The surface this antibody covers is a largely helical stretch near the start of the target chain, along with neighboring loops, where charged and aromatic side chains sit close together. The target is the B30.2/SPRY domain of stonustoxin subunit beta, from the stonefish Synanceia horrida.

Target sequence: YMPGVESIKDRRELQWYDCELTLDPETAHQVLTLSEGNKKAVSGNTKSPTDHLEKFSHFQQVMCTKGLSGRHYWELEWSGYVGAGVTYKGIGRKTSTSDSSLGKNEKSWLFEYSTKSGYQQIHNSKKTRVTVSSTGFKLLGVYLDWPAGTLSFYMVNKAWVTHLHTFHTKFNEAVYPAFLIGDAQQKVNGQIKLL

Starting antibody Fv: VH: EVKLVESGGGLVQPGGSLRLACATSGFTVGSYLMSWVRQPPGKALEWLGFIRTKDQDDTTEYSASVKGRFTISRDNSQSSLYLQMNTLRAEDSATYYCARAIRRHHGAFAYWGQGTLVTVSA VL: DIVMTQSPSSLAVSAGEKVTMNCKSSQSLQLPHIPGNLLAWYQQKPGQSPKLLIYWASERESGVPDRFTGSGSGTDFALTISSVQAEDLAVYYCKQHYSGPTFGGGTKLEIK

A model of the two together, with the target as the first chain:
């Protein structure tokens, strides 16, 4: 029962709510290289760490600088092993437990791709496979309707969008767009670029 | 600061060709819908065409009045937008403006250059 | 092509008066999942480049005075200037961007 979001096919209807975002280097895991005015993140070799309370120290994750409440839409190019979603500011940063992992707690919602598992939606450690029937999926759209309690994901192809998944929830605080990029344990890399 | 500066206008004979340039600064030219608009002396604004963002494969669309004769292109390394005008006619005489969308794909044009005058006469 | 018809073609008013000019499209400019319409208003003062005043039919661009108000939906749109100032002498154009953009013919505003 969320008429509208599942039926949107014209990219312009989401772009109505365009939101300009930048990645917050103070939250970025030390192996993530931020570039292009903090719009691009690439996983790779370990860098000399700058110690900061807000950095994710275990999971290769980064948050955007803005907390959002309202209707917002953003897009990202991506490749490799990645996840995209939102989190409350109070997500754990330093542990190797679910408290610090996007999608594995009550504070975060994640849409994830890996070559091992395919596309999955994750909230509170509940994983559900998402079927994507297209080759060449490179551009992901994310639509937040904070008042309605929805977070929706779309495959973007030129002027058109295809609905992939909608989380239904009740948001209690502003949410920060956030990303998982690569996994050193699995020896896989990833990258994203915010549009 | 977003800036657009047109150049390349001038006098040309009917049937001739002319290439206009729009030098851009303050933004990444491939990230925005960009357009050419003209205005004949004393007449209304006329949209000519636009070039879409890189994520839309730089696709173009043209008004019926110029389709097949005009070509829009851009060069990200030069931060420039171009209008190639072929088979020019007297009715193509106008001030030519380049314009940038207010947002990436939005068709409202918030930024305009000062214009460059093209006169087609024998 | 979507035809944009503006009326009147010209008008003259005294400073301080309220002015309304109209723009009509040959088809609806609304998309089903958004509240606004794909219609913009531009001001062009003599010898100047066009300036965006209103986008999405009713949203003022940054720096545009409160006296300018865009209204309407579907096929019928209006630009209202609540108290005309001398510097508002211009031609005003509506433009749709629901499809390949088209401008109206303009409304010329003169101050008596």
């Amino acid at each position: 029962y969320m008429p509208g979001v599942e039926s949107i096919k014209d990219r312009r209807e989401l772009q109505w709510y365009d939101c300009e975002l930048t990645l917050d280097p103070e939250t970025a895991h030390q192996v993530l290289t931020l570039s292009e005015g903090n719009k691009k993140a690439v996983s790779g070799n370990t860098k000399s760490p700058t110690d900061h309370l807000e950095k994710f120290s275990h999971f290769q994750q980064v948050m955007c600088t803005k907390g959002l409440s309202g209707r917002h839409y953003w897009e990202l190019e991506w490749s490799g092993y990645v996840g995209a979603g939102v989190t409350y500011k109070g997500i754990g940063r330093k542990t190797s437990t679910s408290d610090s992992s996007l999608g594995k707690n009550e504070k975060s919602w994640l849409f994830e791709y890996s070559t091992k598992s395919g596309y999955q939606q994750i909230h509170n450690s509940k994983k559900t496979r998402v079927t994507v029937s297209s080759t060449g999926f490179k551009l992901l759209g994310v639509y937040l309707d904070w008042p309605a309690g929805t977070l929706s994901f779309y495959m973007v192809n030129k002027a058109w969008v295809t609905h992939l998944h909608t989380f239904h929830t009740k948001f209690n605080e502003a949410v920060y767009p956030a990303f998982l990029i690569g996994d050193a344990q699995q020896k896989v890399n990833g990258q994203i670029k915010l549009l | 600061e977003v800036k657009l500066v047109e150049s390349g206008g001038g006098l040309v004979q009917p049937g001739g060709s002319l290439r206009l340039a729009c030098a851009t600064s303050g933004f990444t030219v491939g990230s925005y819908l960009m357009s050419w608009v003209r205005q004949p002396p004393g007449k209304a604004l006329e949209w000519l065409g636009f070039i879409r963002t890189k994520d839309q494969d730089d696709t173009t669309e043209y008004s019926a009045s110029v389709k097949g004769r005009f070509t829009i292109s851009r060069d990200n390394s030069q931060s420039s937008l171009y209008l190639q005008m072929n088979t020019l006619r007297a009715e193509d005489s106008a001030t030519y403006y380049c314009a940038r969308a207010i947002r990436r794909h939005h068709g409202a044009f918030a930024y305009w250059g000062q214009g460059t005058l093209v006169t087609v006469s024998a | 092509d979507i035809v944009m018809t503006q009326s009147p073609s010209s008008l003259a008013v005294s400073a301080g008066e309220k002015v309304t000019m109209n723009c009509k499209s040959s088809q609806s400019l609304q998309l089903p999942h958004i509240p606004g319409n794909l219609l913009a208003w531009y001001q062009q003062k003599p010898g100047q480049s066009p300036k965006l005043l209103i986008y999405w039919a009713s949203e003022r661009e940054s720096g545009v005075p409160d006296r300018f108000t865009g209204s309407g939906s579907g096929t019928d749109f209006a630009l209202t200037i609540s108290s005309v100032q001398a510097e508002d002498l211009a031609v005003y154009y509506c433009k749709q961007h629901y499809s390949g953009p088209t401008f109206g013919g303009g409304t010329k505003l003169e101050i008596k």

All structures and binding outcomes here are computed, not measured. Numbering runs sequentially along each chain. Antibody residues are marked heavy or light, and unmarked residues belong to the target. Each variant is compared with the parent sequence, the best design up to that point.

What happens with light G36L, which replaces a CDR-L1 glycine that only grazes the target's W16?

Prediction: The substitution is computed to be unfavorable. The leucine packs against Y17, but the antibody shifts, losing the salt bridge from heavy D57 to K158 and the contact of light L31 with R12. Those losses may outweigh the added packing.

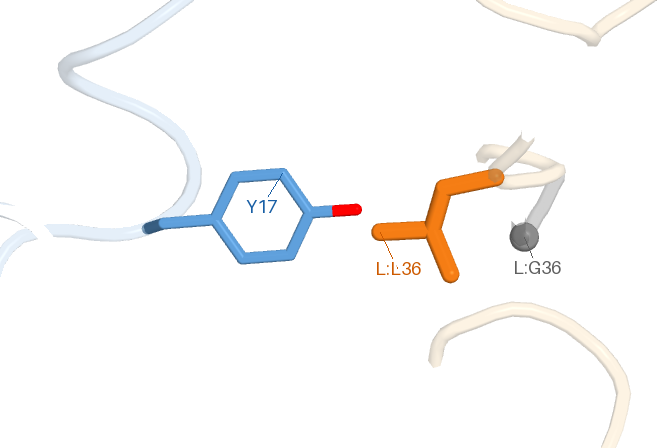
Light G36L near Y17, with the old binder laid onto the new pose, the old side chain gray, the new one orange and target residues blue. Only one of the repeated predictions is pictured each time, with dashes for its possible hydrogen bonds; some don't hold up in repeat predictions, and the text doesn't count them.

How do heavy Q56N, heavy G107P and light I34F fare together? Heavy Q56 in CDR-H2 hydrogen-bonds to the K158 backbone, heavy G107 in CDR-H3 has no steady contact, and light I34 in CDR-L1 rests on E13 and W16.

Prediction: The combination is predicted to improve binding and becomes the parent sequence. In a shifted pose, heavy N56 hydrogen-bonds to Q15, heavy P107 packs on W16, and light F34 lies against I8, E13, Y17 and Y143. Both new rings plausibly bury more nonpolar surface, though no single substitution can take the credit.

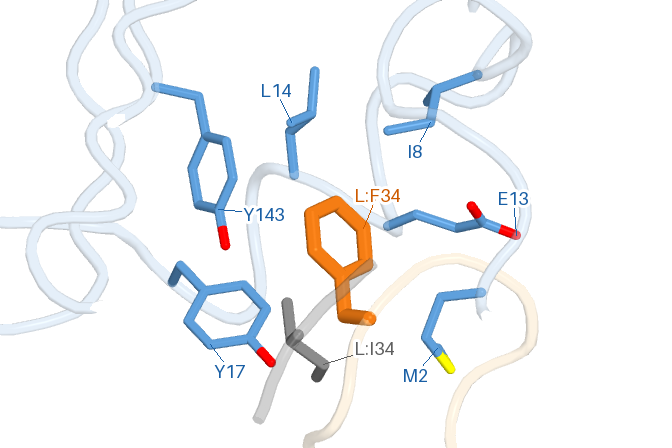
Light I34F among I8, E13, Y17 and Y143, with the old binder laid onto the new pose.

What about heavy R103F with light P32L? The CDR-H3 arginine packs on D18 and hydrogen-bonds to its backbone, while the CDR-L1 proline sits against E13.

Prediction: This pair is predicted to be very harmful. Heavy F103 only brushes D18, and light L32 finds no steady partner. Phenylalanine cannot supply arginine's side-chain hydrogen bonds, and removing the proline may loosen CDR-L1.

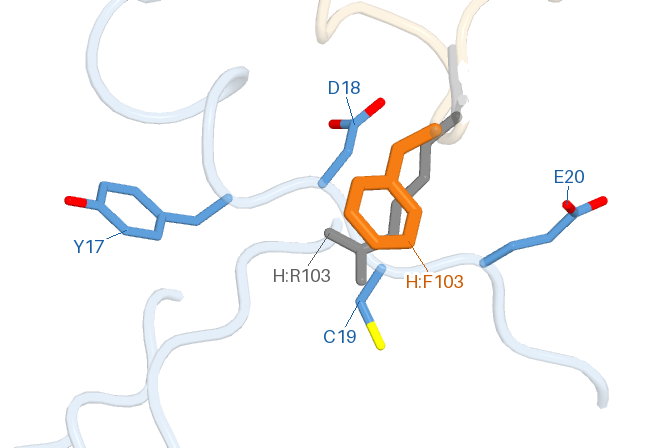
Heavy R103F beside Y17, D18 and E20.

Next, what do heavy Y32E, H106Y and P107L do? Heavy Y32 in CDR-H1 hydrogen-bonds to E20. Heavy H106 and P107 both pack on W16, with the histidine also bonding to its backbone.

Prediction: Binding is predicted to be severely impaired, and no reliable pose emerges. A glutamate near E20 could be repelled, and the other substitutions could disturb the fit around W16, but these are guesses without a dependable structure.

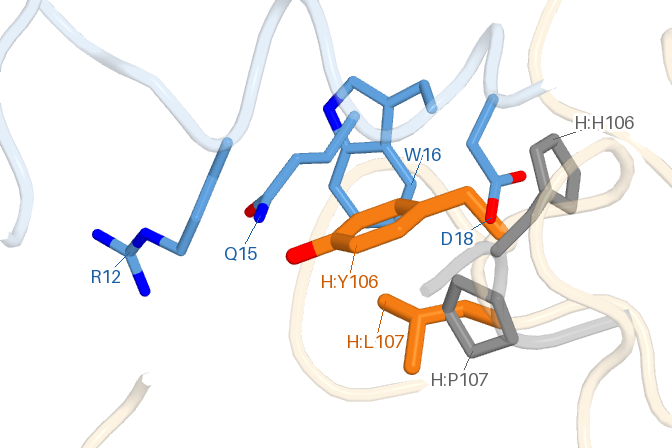
Heavy H106Y and P107L near Q15 and W16, with the variant laid onto the earlier design's pose.

What if heavy H106E alone puts an acid in place of that histidine at W16?

Prediction: The change is computed to be unfavorable. Glutamate still packs on W16, but the hydrogen bond to its backbone disappears. Heavy R104 trades a backbone hydrogen bond with D18 for a salt bridge, and heavy R52 leaves R12. In this parent sequence, the rearrangement seems to cost more than it returns.

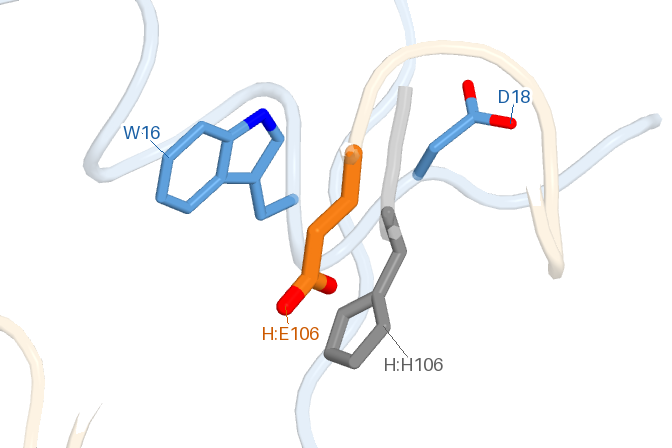
Heavy H106E beside W16 and D18.

How does heavy V29F play out, at a CDR-H1 position with no steady target contact?

Prediction: It is predicted to impair binding sharply. The phenylalanine makes no steady contact either, yet backbone hydrogen bonds from heavy D55 to R11 and from heavy H105 to D18 vanish. Direct contacts do not explain this; the larger ring may disturb the packing that supports the loops.

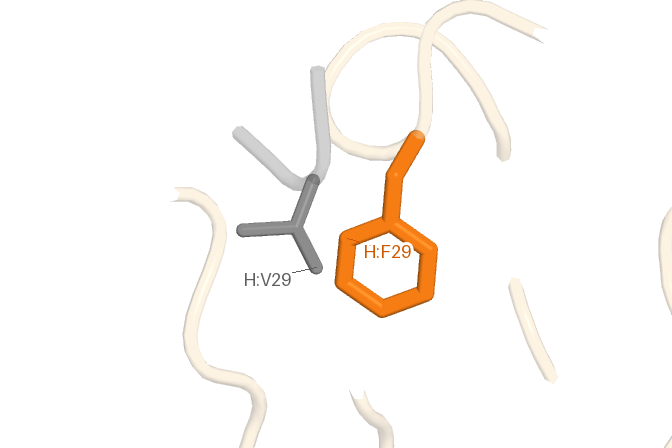
Heavy V29F, with no target residue close enough to be drawn.

What comes of heavy N56D, heavy R103S and light Q30F? Heavy N56 bonds to Q15, heavy R103 to the D18 backbone, and light Q30 in CDR-L1 just reaches M2.

Prediction: Together they are predicted to be harmful. Heavy S103 manages a hydrogen bond to D18, but neither heavy D56 nor light F30 holds a contact, and light H33 loses its bond to S7. The missing polar links may account for the decline.

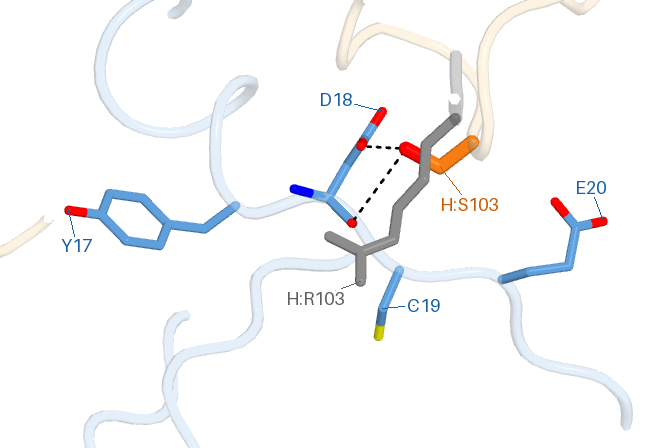
Heavy R103S near Y17, D18 and E20.

What follows from pairing heavy N56Q with heavy H105R? The first reverses the earlier change at the Q15 contact, and the second replaces a CDR-H3 histidine that packs on Q15 and D18.

Prediction: The outcome is computed to be strongly unfavorable. Heavy R105 forms a salt bridge with D18, but heavy Q56 scarcely reaches Q15, and heavy D55 loses its bond to R11. The longer side chains may fit poorly here, whatever the new charge pair offers.

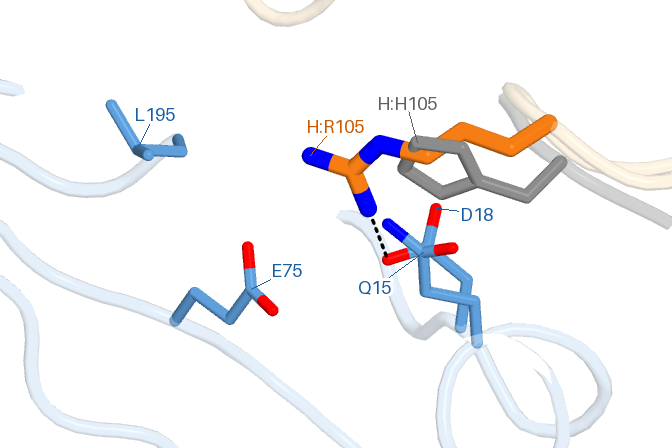
Heavy H105R near Q15 and D18.

What is the effect of heavy D55S, at a CDR-H2 residue linked to R11 by a backbone hydrogen bond?

Prediction: This one is predicted to be harmless but no real gain, so the parent sequence stays. Serine keeps the same bond, suggesting that the negative charge matters little in this pose.

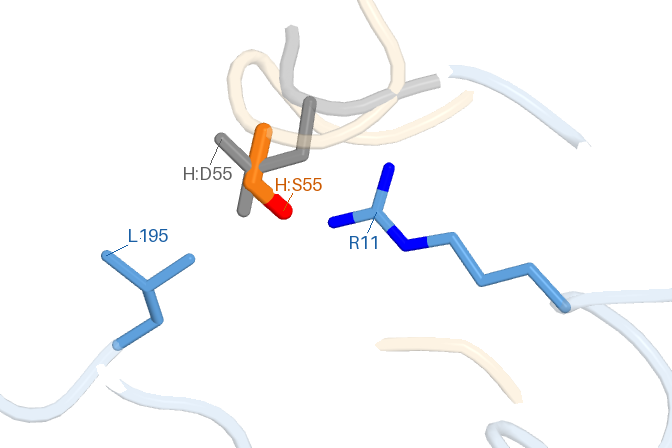
Heavy D55S near R11 and L195.

How does light G36L fare in the current parent sequence, where the glycine lightly touches Y17?

Prediction: Here it is predicted to be helpful, and it is carried forward. Leucine packs on both W16 and Y17, while light L31 regains E13 and heavy R104 forms a salt bridge with D18. The same substitution lost ground in the starting design, so the intervening changes probably positioned the loop to use a nonpolar side chain.

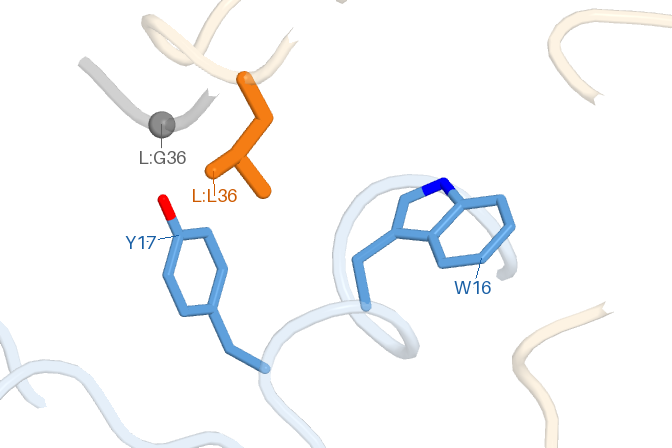
Light G36L against W16 and Y17.

What about heavy R104Q, light F34T and light L36F? Besides pairing with D18, heavy R104 packs on E20 and bonds to the L195 backbone. Light F34 touches I8, E13, L14, Y17 and Y143, and light L36 covers W16 and Y17.

Prediction: The set is predicted to be very harmful, leaving no trustworthy pose. Removing both a salt bridge and a broad aromatic contact is a likely cause, though the individual effects cannot be separated.

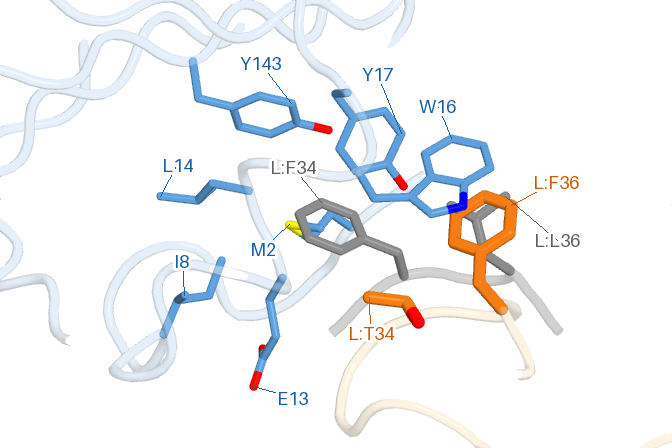
Light F34T and L36F near I8, E13, W16, Y17 and Y143.

What happens with light P35T, L38P and W56M? In CDR-L1, light P35 packs on M2 and light L38 on W16, which light W56 in CDR-L2 also skims.

Prediction: These substitutions are predicted to impair binding greatly. Light P38 still meets W16, but light T35 only grazes M2 and R71, light M56 only grazes Y17, and the heavy R104 salt bridge is lost. Removing one proline and adding another may reshape CDR-L1.

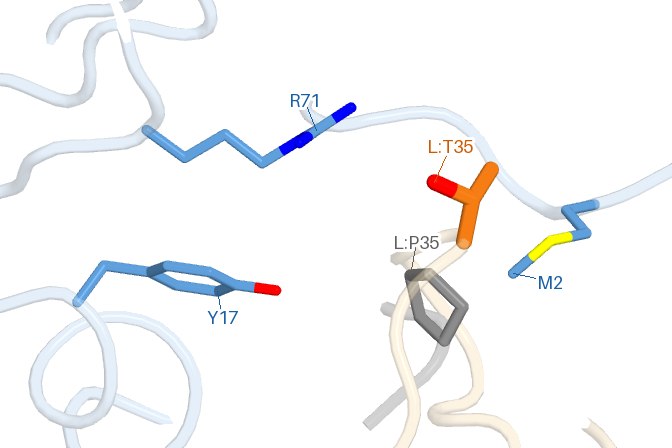
Light P35T near M2, Y17 and R71.

And heavy R104Y with light F34D, replacing the arginine at D18 and the ring beside I8 and Y17?

Prediction: This variant is computed to be highly unfavorable, with no dependable pose. Tyrosine cannot form the salt bridge, and aspartate would put a negative charge among nonpolar groups and close to E13. Either could be responsible.

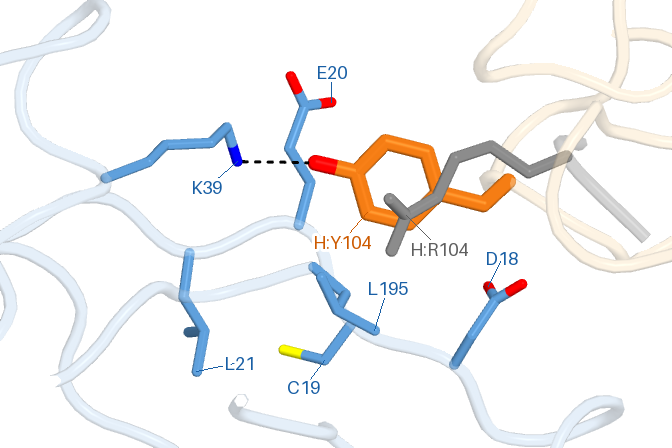
Heavy R104Y near D18, E20, K39 and L195.

What do heavy H106E and light H97D do together? Both histidines, in CDR-H3 and CDR-L3 respectively, pack on W16.

Prediction: The pair is predicted to improve binding, and both substitutions are kept. Each acid still packs on W16, so the contacts do not explain the gain. Added negative charge might suit nearby R11 and R12, but heavy H106E alone was unfavorable earlier. Any benefit from it presumably depends on light D97, light L36 or both.

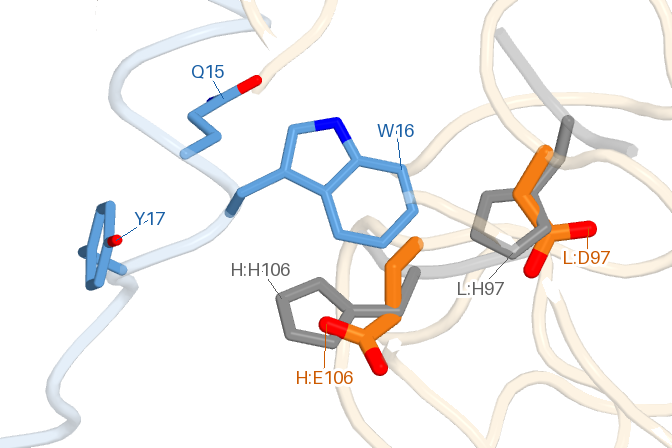
Heavy H106E and light H97D around Q15, W16 and Y17.

How do heavy R52A, light P32L and light L36M fare? Heavy R52 in CDR-H2 packs on R12 despite their like charges, light P32 rests on E13, and light L36 on W16 and Y17.

Prediction: A large impairment of binding is predicted. Light M36 keeps both aromatic contacts, but heavy A52 has no steady partner and light L32 moves to P3. Lost packing may outweigh any relief from charge repulsion. Both variants containing light P32L fare badly, although neither isolates it.

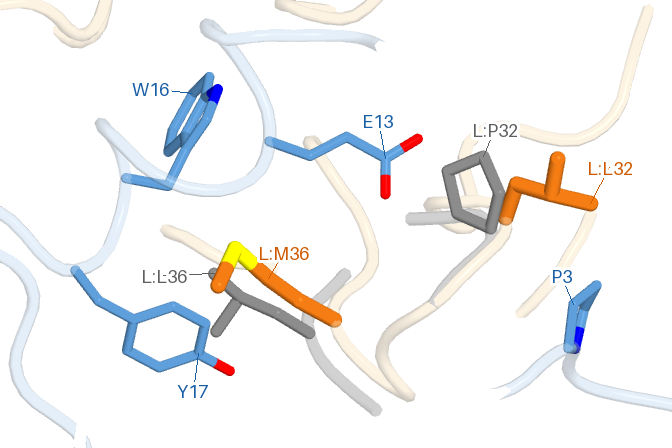
Light P32L and L36M near P3, E13, W16 and Y17.

The best design overall carries heavy Q56N, H106E and G107P with light I34F, G36L and H97D. It has a confidently modelled interface and is predicted to bind far better than the starting antibody.

Final sequence: VH: EVKLVESGGGLVQPGGSLRLACATSGFTVGSYLMSWVRQPPGKALEWLGFIRTKDNDDTTEYSASVKGRFTISRDNSQSSLYLQMNTLRAEDSATYYCARAIRRHEPAFAYWGQGTLVTVSA VL: DIVMTQSPSSLAVSAGEKVTMNCKSSQSLQLPHFPLNLLAWYQQKPGQSPKLLIYWASERESGVPDRFTGSGSGTDFALTISSVQAEDLAVYYCKQDYSGPTFGGGTKLEIK

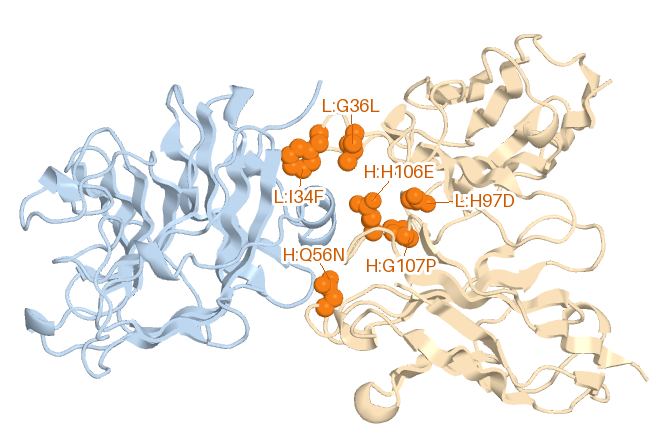
The final complex, with the target pale blue, the binder pale orange and side chains that differ from the start as orange spheres.

For this target, the predictions favor a binder that surrounds W16 and covers the nonpolar surface beside it. Heavy P107 and light L31, L36, L38 and W56 pack on the tryptophan, joined by heavy E106 and light D97, acids favored only as a pair. Light 34 suits an aromatic ring reaching I8, L14, Y17 and Y143. Light 36 suits leucine, but only once the surrounding changes are in place.

The polar contacts in the favored design come from an arginine at heavy 104 for D18, a short amide at heavy 56 for Q15, and a histidine at light 33 for S7 and E13, though that histidine is never varied. Heavy 55 accepts aspartate or serine.

The clearest thing to avoid is a bulky ring at heavy 29. Evidence from combined substitutions also argues against small polar residues at light 34, removing the CDR-L1 prolines, or replacing the arginines at heavy 52, 103 and 104. A new salt bridge or packing contact is no guarantee of better predicted binding, and a substitution's value can reverse when the parent sequence changes.